# Reading a nanobody interface, side chain by side chain

A tryptophan sits on a loop of the target, next to a phenylalanine and close to strands bearing both charged and hydrophobic side chains. The target is a SMODS-associating 2TM beta-strand rich effector domain-containing protein from Pseudomonadota, and the binder is a nanobody. Every structure and outcome here is computed, not measured.

Target sequence: MKIALRLLREFWLPALLAVGWTAYNVKNAGAVWDFKALLNIFGPTFFLVSWATGQFFRIKKQAHVEQNLTSIEGRVESLVTKIEKHIQDFLGYTTGADSLAYFLPMITAPGIVALGLKNTSTYPVFDIQAEVIDLDEPIDPDKGKFWTRQRFSIQSLYPSKIVMGAYRFDLRTRERLNINVFIQTRTQGLIQQFRIVKTSNWMSIAIKTTAGEKVIERVVPADFPGVDPADPDAVFK

Starting nanobody: EVQLVESGGGLVQAGGSLRLSCVASGITVSTSLLAWYRQPPGNERDWVATIPRTMILYADSVKGRFTVSRDNAKNTLYLQMNSLEPEDTATYYCWDNDNKIWGQGTLVTVSS

Backbone model:
Amino acid sequence: MKIALRLLREFWLPALLAVGWTAYNVKNAGAVWDFKALLNIFGPTFFLVSWATGQFFRIKKQAHVEQNLTSIEGRVESLVTKIEKHIQDFLGYTTGADSLAYFLPMITAPGIVALGLKNTSTYPVFDIQAEVIDLDEPIDPDKGKFWTRQRFSIQSLYPSKIVMGAYRFDLRTRERLNINVFIQTRTQGLIQQFRIVKTSNWMSIAIKTTAGEKVIERVVPADFPGVDPADPDAVFK
Amino acid sequence: EVQLVESGGGLVQAGGSLRLSCVASGITVSTSLLAWYRQPPGNERDWVATIPRTMILYADSVKGRFTVSRDNAKNTLYLQMNSLEPEDTATYYCWDNDNKIWGQGTLVTVSS
Repeated sequence: MKIALRLLREFWLPALLAVGWTAYNVKNAGAVWDFKALLNIFGPTFFLVSWATGQFFRIKKQAHVEQNLTSIEGRVESLVTKIEKHIQDFLGYTTGADSLAYFLPMITAPGIVALGLKNTSTYPVFDIQAEVIDLDEPIDPDKGKFWTRQRFSIQSLYPSKIVMGAYRFDLRTRERLNINVFIQTRTQGLIQQFRIVKTSNWMSIAIKTTAGEKVIERVVPADFPGVDPADPDAVFK
Repeated sequence: EVQLVESGGGLVQAGGSLRLSCVASGITVSTSLLAWYRQPPGNERDWVATIPRTMILYADSVKGRFTVSRDNAKNTLYLQMNSLEPEDTATYYCWDNDNKIWGQGTLVTVSS
């Protein structure tokens, strides 16, 4: 039953065309409705029309298959991209990848400078340990006395978050602050050099942040006292 | 437990070179404030050099002749001594400032 319906659907148009052509030839030739004559006209006509119809639908089906393959290629590319992003996000959120966290100076009151720890990267930073030394602290190497190391740590810092109040410096009784900050995370080490000079109305702050040999940030204001325009990095030495 | 072990000492002629090593355990050399000291025979301990990460300080008597370096993979501090003089004869010590710990020392003798 179902096969017969399918055959009728596929061959009804060729059959109708062959019947019409057969009837046309019998009518025009004045021929008798002989079974043999009808078969001789119908048979070849049906095969030719069926072949032509089959070629037409094969071409149409091939075009549809090509369109489907192009759509499948696009969906596969989208899936691969999505999987790659999920893998990147998984590794980034579990390991921290190459994310960076470092301090930004903030003037919180006249003569008061705070360092806020900020994550400017796309993934969290883990196991953050920081140390600050004041380069102007008196040392006595012969007695084994060196800079006091002011330590700070936090387990994690997520993207766009900032930790306020990690370090606070009072310059109300001093004219300058020369500090180095050492930051170690699970994946990276950073060094920040801050040079802060109190001016008549404000403070001038020079910053250099490095990861190994790579300079992440360098800011030396043009009005920073004692700036050598030929070598602005000299303020950090 | 923090432990510092010096090695590489020995006898060398004046003008020669020698490299001392300080292998650390219980601390991380890359994040520690470490120093080299030396004690000449019959004298008090003298400071030689300090390495607070990226800023290295040298005593005036050794500037230009001695170089401090680190190998973070081996957790080792080095002291490269060049152009040695008989006055450099001493026991050389590694010092951890954070834990206030000395190594055992390694003897360097510079003959004329």

Numbering runs sequentially along each chain, without an antibody scheme. The nanobody ends at 112, so higher numbers, including that tryptophan, W147, always belong to the target. Each design is made from and compared with the working design, the best so far.

## The binding loops and the target's strands

Binder S32 in CDR1 grazes target R149, T50 in CDR2 rests on F146, and D98 in CDR3 forms salt bridges with R149 and R151. What does S32R/T50E/D98T do?

Prediction: The design ranks worse and has no reliable placement on the target. Removing an acid near arginines or putting one beside F146 could each be costly, but the mutations cannot be separated.

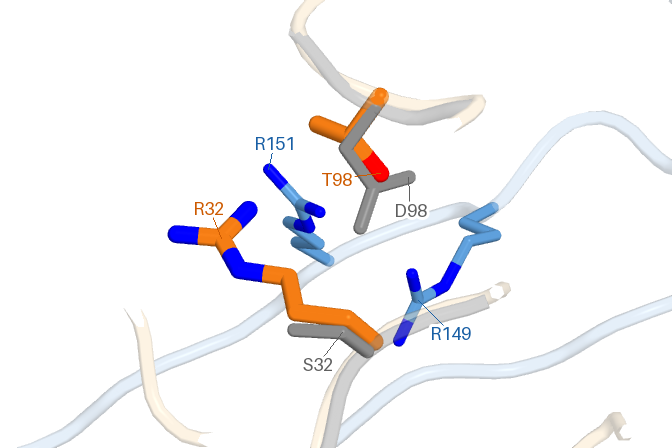
D98T and S32R overlaid on the earlier pose near R149 and R151, with old side chains gray, new ones orange and target residues blue. Here and below, any dashes link polar atoms that lie close in one sampled model; the text counts only contacts that most of the models share.

In CDR2, T50 touches target F146, P52 touches W147 and R53 touches F182. How does T50Y/P52Y/R53K fare?

Prediction: It ranks higher and becomes the working design. Y50 spans F146 and W147, Y52 hydrogen-bonds to E131 and meets I133 and R149, and K53 adds a salt bridge to E131. The larger rings plausibly cover more surface, though the credit is shared.

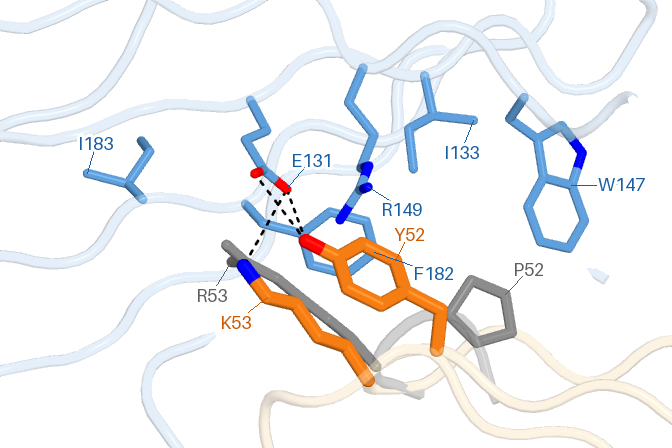
P52Y and R53K with target E131, I133, W147, R149 and F182.

Binder K53 now pairs with E131 and lies against F182. What follows from K53Y alone?

Prediction: The modelled interaction gets much stronger, and Y53 is carried forward. The salt bridge disappears and the F182 contact stays, while binder T31 reaches Q184 and regains a backbone hydrogen bond to R149. An uncharged ring probably suits the surface around F182 better than a flexible cation.

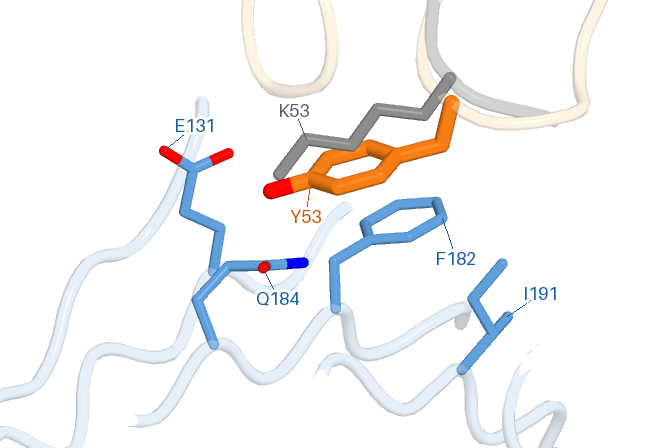
K53Y with target E131, F182, Q184 and I191.

Y53 leans on target F182, while in CDR3 W95 brushes F146 and N97 lies against it. Where does Y53F/W95V/N97D rank?

Prediction: Far lower. F53 touches F182 and I191, but neither V95 nor D97 keeps a lasting contact, and binder L33 leaves F146. Poorer coverage of F146 may be responsible, so the loss cannot be pinned on the missing hydroxyl.

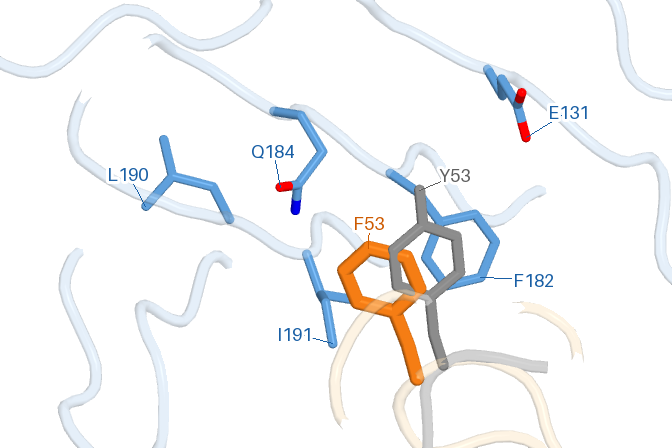
Y53F with target E131, F182, Q184 and I191.

## CDR2 and the aromatic surface

Y50 covers F146 and W147, and Y53 meets F182. Y52 hydrogen-bonds to E131 and R149 amid I133, W147 and F182. What is the effect of Y50R/Y52K/Y53D?

Prediction: The predicted effect is strongly negative, and no dependable complex emerges. Charged groups are likely poor substitutes for rings on this largely hydrophobic surface.

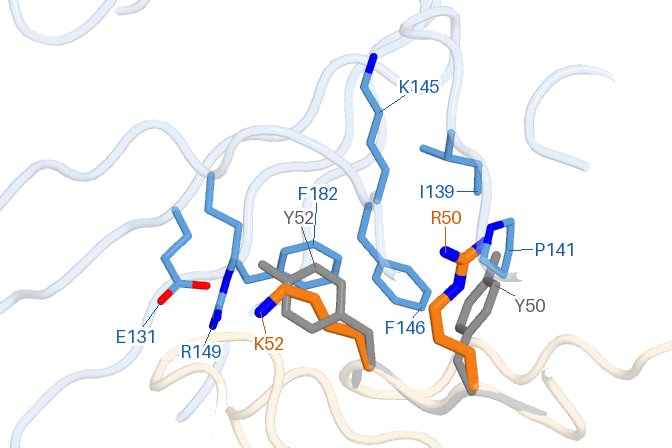
Y52K and Y50R overlaid on the earlier pose, near target E131, F146, R149 and F182.

In CDR2, T54 touches I191 and M55 lies across I133, L135 and W147. CDR3's W95 skims F146. How does T54M/M55Q/W95L compare?

Prediction: The design ranks much worse. M54 adds F182, and Q55 hydrogen-bonds to N180 but loses I133, while L95 makes no persistent contact. A polar amide may fit poorly in methionine's greasy niche, although the other mutations could contribute.

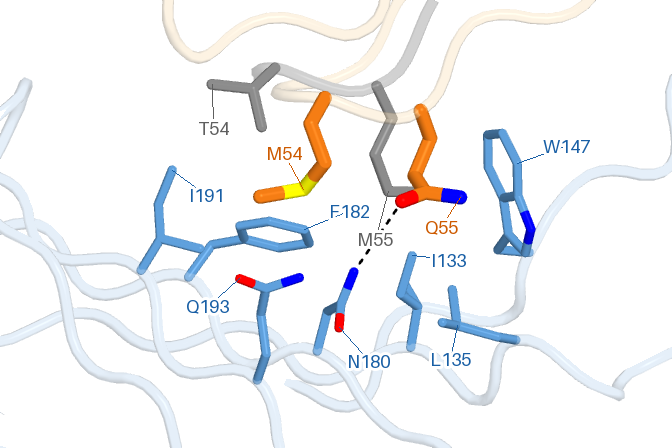
M55Q and T54M with target I133, L135, W147, N180, F182 and I191.

Y52 links target E131 and R149 to the hydrophobic residues beside them. What happens when Y52P restores the original proline?

Prediction: The modelled interaction gets far weaker, and the binder's position becomes uncertain. Proline offers neither the reach nor the hydroxyl. The starting design accommodates it, so the reshaped CDR2 seems to depend on this tyrosine.

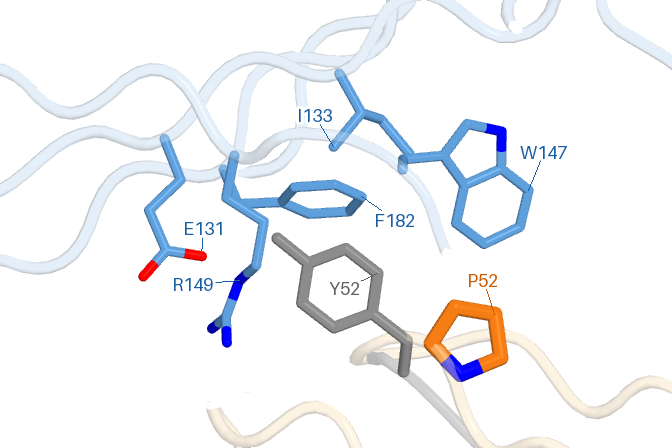
Y52P overlaid on the earlier pose, with target E131, I133, W147, R149 and F182.

L33 in CDR1 contacts F146 and W147, Y53 contacts F182, and D98 pairs with R149 and R151. What comes of L33W/Y53S/D98T?

Prediction: The design falls far lower in rank, without a trustworthy binding arrangement. Crowding at 33, the missing ring at 53 and the missing charge at 98 are all possible causes.

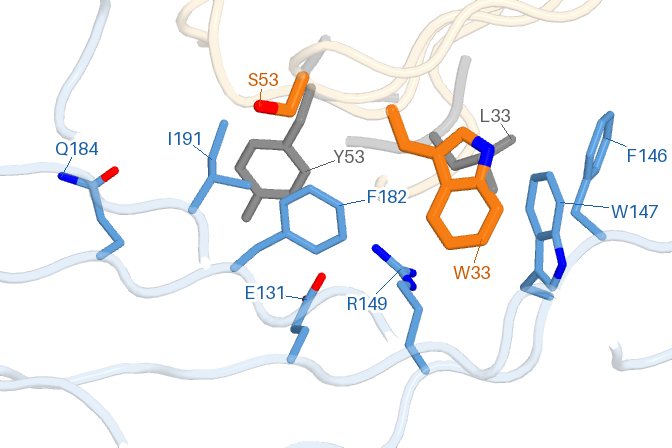
L33W and Y53S with target F146, W147, R149 and F182.

Binder Y53 rests against F182, with E131 nearby. What does Y53D do by itself?

Prediction: Its predicted effect is sharply negative, and the model cannot place the binder with confidence. Aspartate presumably covers little of F182 and may be repelled by E131.

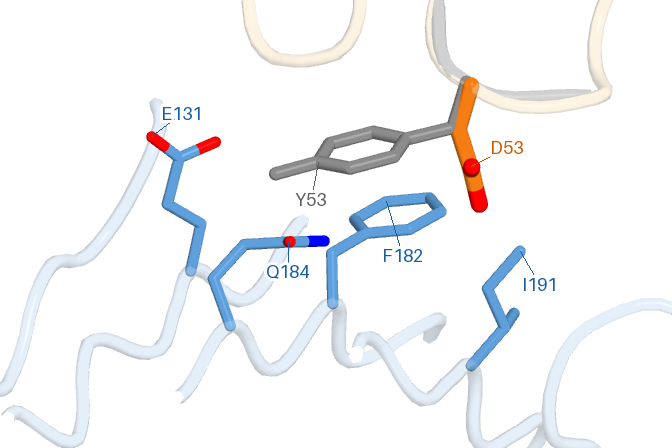
Y53D overlaid on the earlier pose, with target E131, F182, Q184 and I191.

Binder M55 reaches I133, L135 and W147. How does the hydrophobic swap M55V turn out?

Prediction: It ranks far worse. Of those partners, V55 retains only W147, and Y52 loses its hydrogen bond to R149. Length appears to matter here as well as hydrophobicity, since valine is short and branched.

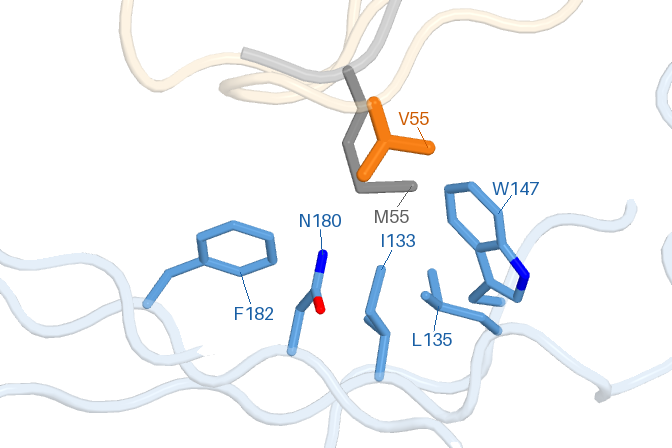
M55V with target I133, L135, W147, N180 and F182.

## CDR1 and CDR2 around W147 and R149

In CDR1, S32 lightly touches R149 and L33 sits against F146 and W147. T54 in CDR2 contacts I191. What is expected of S32Y/L33I/T54L?

Prediction: A much weaker modelled interaction. Y32 finds no stable partner, I33 shifts to R149, and L54 stays on I191. Y52 loses its bond to R149, and framework D46 approaches the like-charged target D142, suggesting an unfavorable shift that no single mutation can be blamed for.

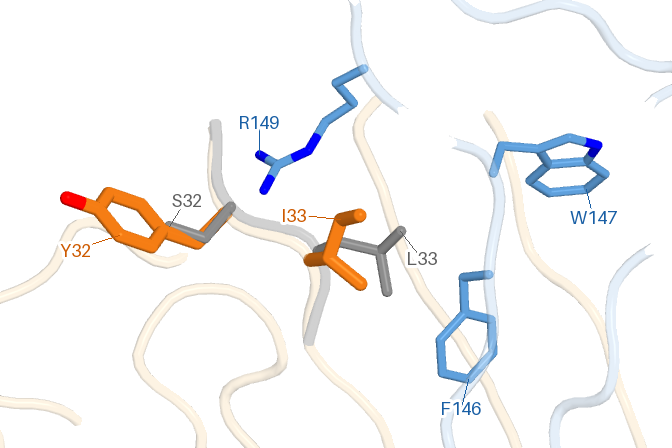
L33I and S32Y with target F146, W147 and R149.

L33 and Y50 both touch target F146 and W147, and Y53 touches F182. Where does L33Y/Y50T/Y53L land?

Prediction: It ranks much lower. Y33 meets F146 and R149 and hydrogen-bonds to the W147 backbone. L53 keeps F182, but T50 reaches only F146. The new CDR1 ring apparently cannot make up for those removed from CDR2.

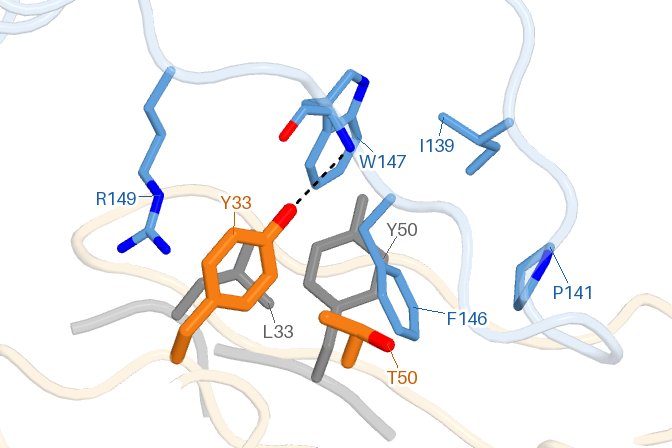
L33Y and Y50T with target P141, F146, W147 and R149.

Y50 spans F146 and W147, Y52 bonds to E131 and R149 among hydrophobic neighbors, and D98 pairs with R149 and R151. What about Y50H/Y52V/D98T?

Prediction: The predicted effect is negative. H50 keeps only F146, V52 touches I133 and W147, and T98 hydrogen-bonds to R149. Y53 takes over a hydrogen bond to E131, which may cushion the loss.

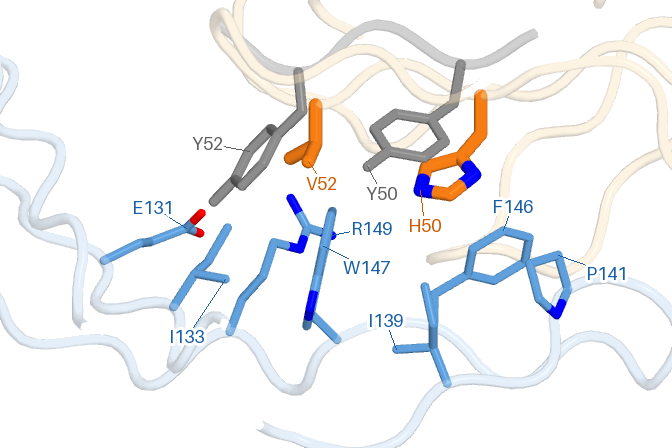
Y52V and Y50H with target E131, I133, F146, W147 and R149.

Binder Y52 hydrogen-bonds to the acidic E131 and to R149, and also contacts I133, W147 and F182. How does Y52K rank?

Prediction: Far worse. K52 forms a salt bridge with E131 and touches F182, but gives up I133, W147 and R149. One ion pair seems a poor trade for a ring with such broad contact.

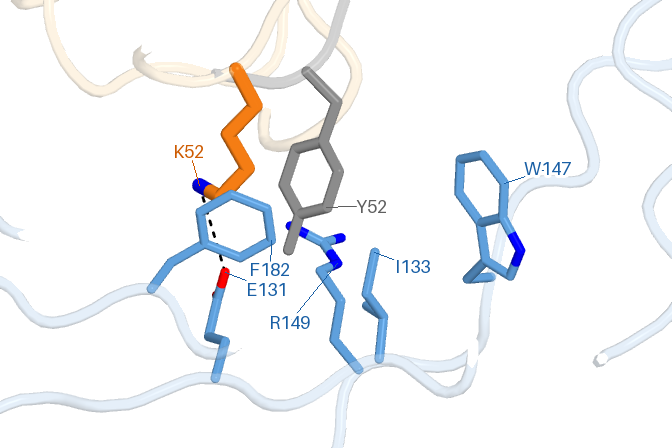
Y52K with target E131, I133, W147, R149 and F182.

## Beside F146 and the arginine pair

N97 in CDR3 lies against target F146. What does N97I change?

Prediction: The modelled interaction weakens greatly. I97 still touches F146, while binder T31 loses R149 and Q184, and L33 loses W147. The mutation may disturb the neighboring CDR1, but its own contact does not explain the drop.

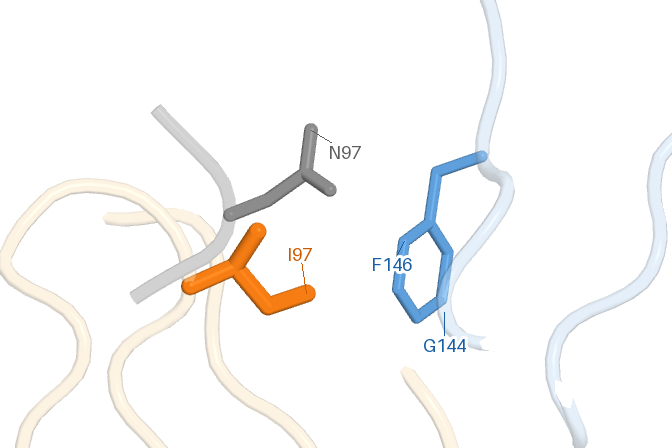
N97I with target G144 and F146.

D98 in CDR3 forms salt bridges with target R149 and R151. What is the outcome of D98V?

Prediction: The design ranks lower. V98 rests against R149, but the salt bridges are gone. This single mutation suggests that the negative charge is useful beside the arginines.

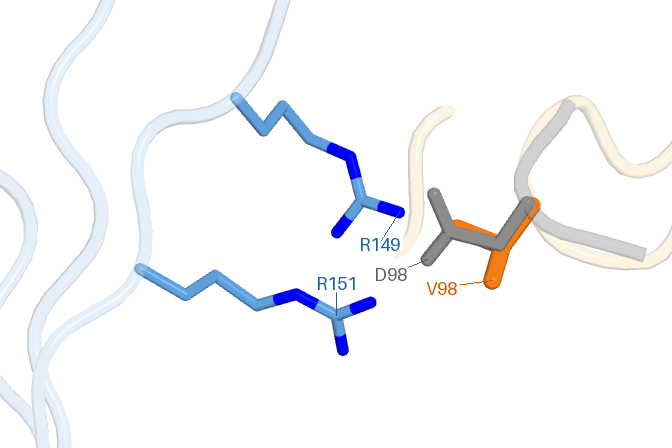
D98V with target R149 and R151.

A35, at the end of CDR1, makes only glancing contact with F146. How does A35I perform?

Prediction: The modelled interaction gets stronger, and the mutation is kept. I35 settles against F146, framework W47 also reaches that ring and hydrogen-bonds to D142, and L33 moves from F146 and W147 to R149. Isoleucine probably fills space that alanine leaves open.

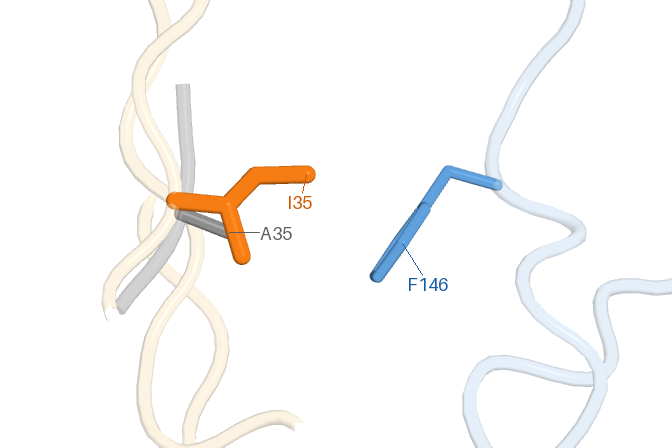
A35I with target F146.

## What the target wants from a binder

This last working design is the best overall. It carries A35I/T50Y/P52Y/R53Y, ranks far higher than the start and has a confidently predicted interface.

Final nanobody: EVQLVESGGGLVQAGGSLRLSCVASGITVSTSLLIWYRQPPGNERDWVAYIYYTMILYADSVKGRFTVSRDNAKNTLYLQMNSLEPEDTATYYCWDNDNKIWGQGTLVTVSS

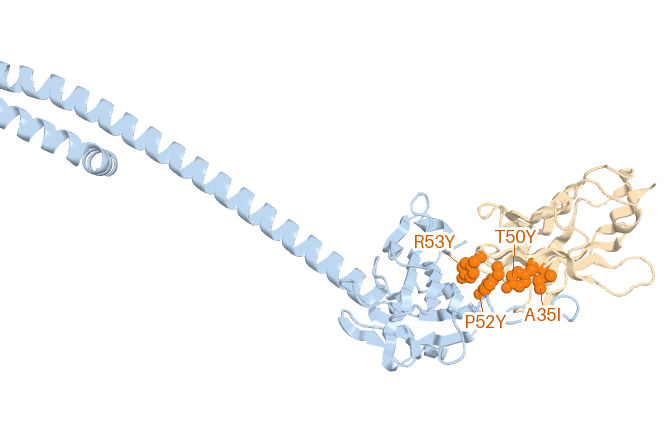
The whole final complex, with the target pale blue, the binder pale orange and side chains that differ from the start as orange spheres.

The predictions favor a CDR2 rich in tyrosine. Binder Y50 covers target F146 and W147. Y52 lies against I133, R149 and F182 while hydrogen-bonding to E131, and Y53 covers F182 and I191 while bonding to Q184. Single mutations support the tyrosines at 52 and 53, whereas Y50 is only ever tested alongside other changes.

Around them, the models favor a long hydrophobic side chain at 55 to reach I133, L135, W147 and F182, isoleucine at 35 against F146, and an acid at 98 facing R149 and R151. L33, W47 and L57 complete the interface, and asparagine is preferred to isoleucine at 97.

The predictions argue against proline or lysine at 52, charge at 53, a short side chain at 55 and loss of the acid at 98. Added hydrophobicity helps at 35 but hurts at 97 and 98, and a salt bridge to E131 is worth less in these models than a well-placed tyrosine.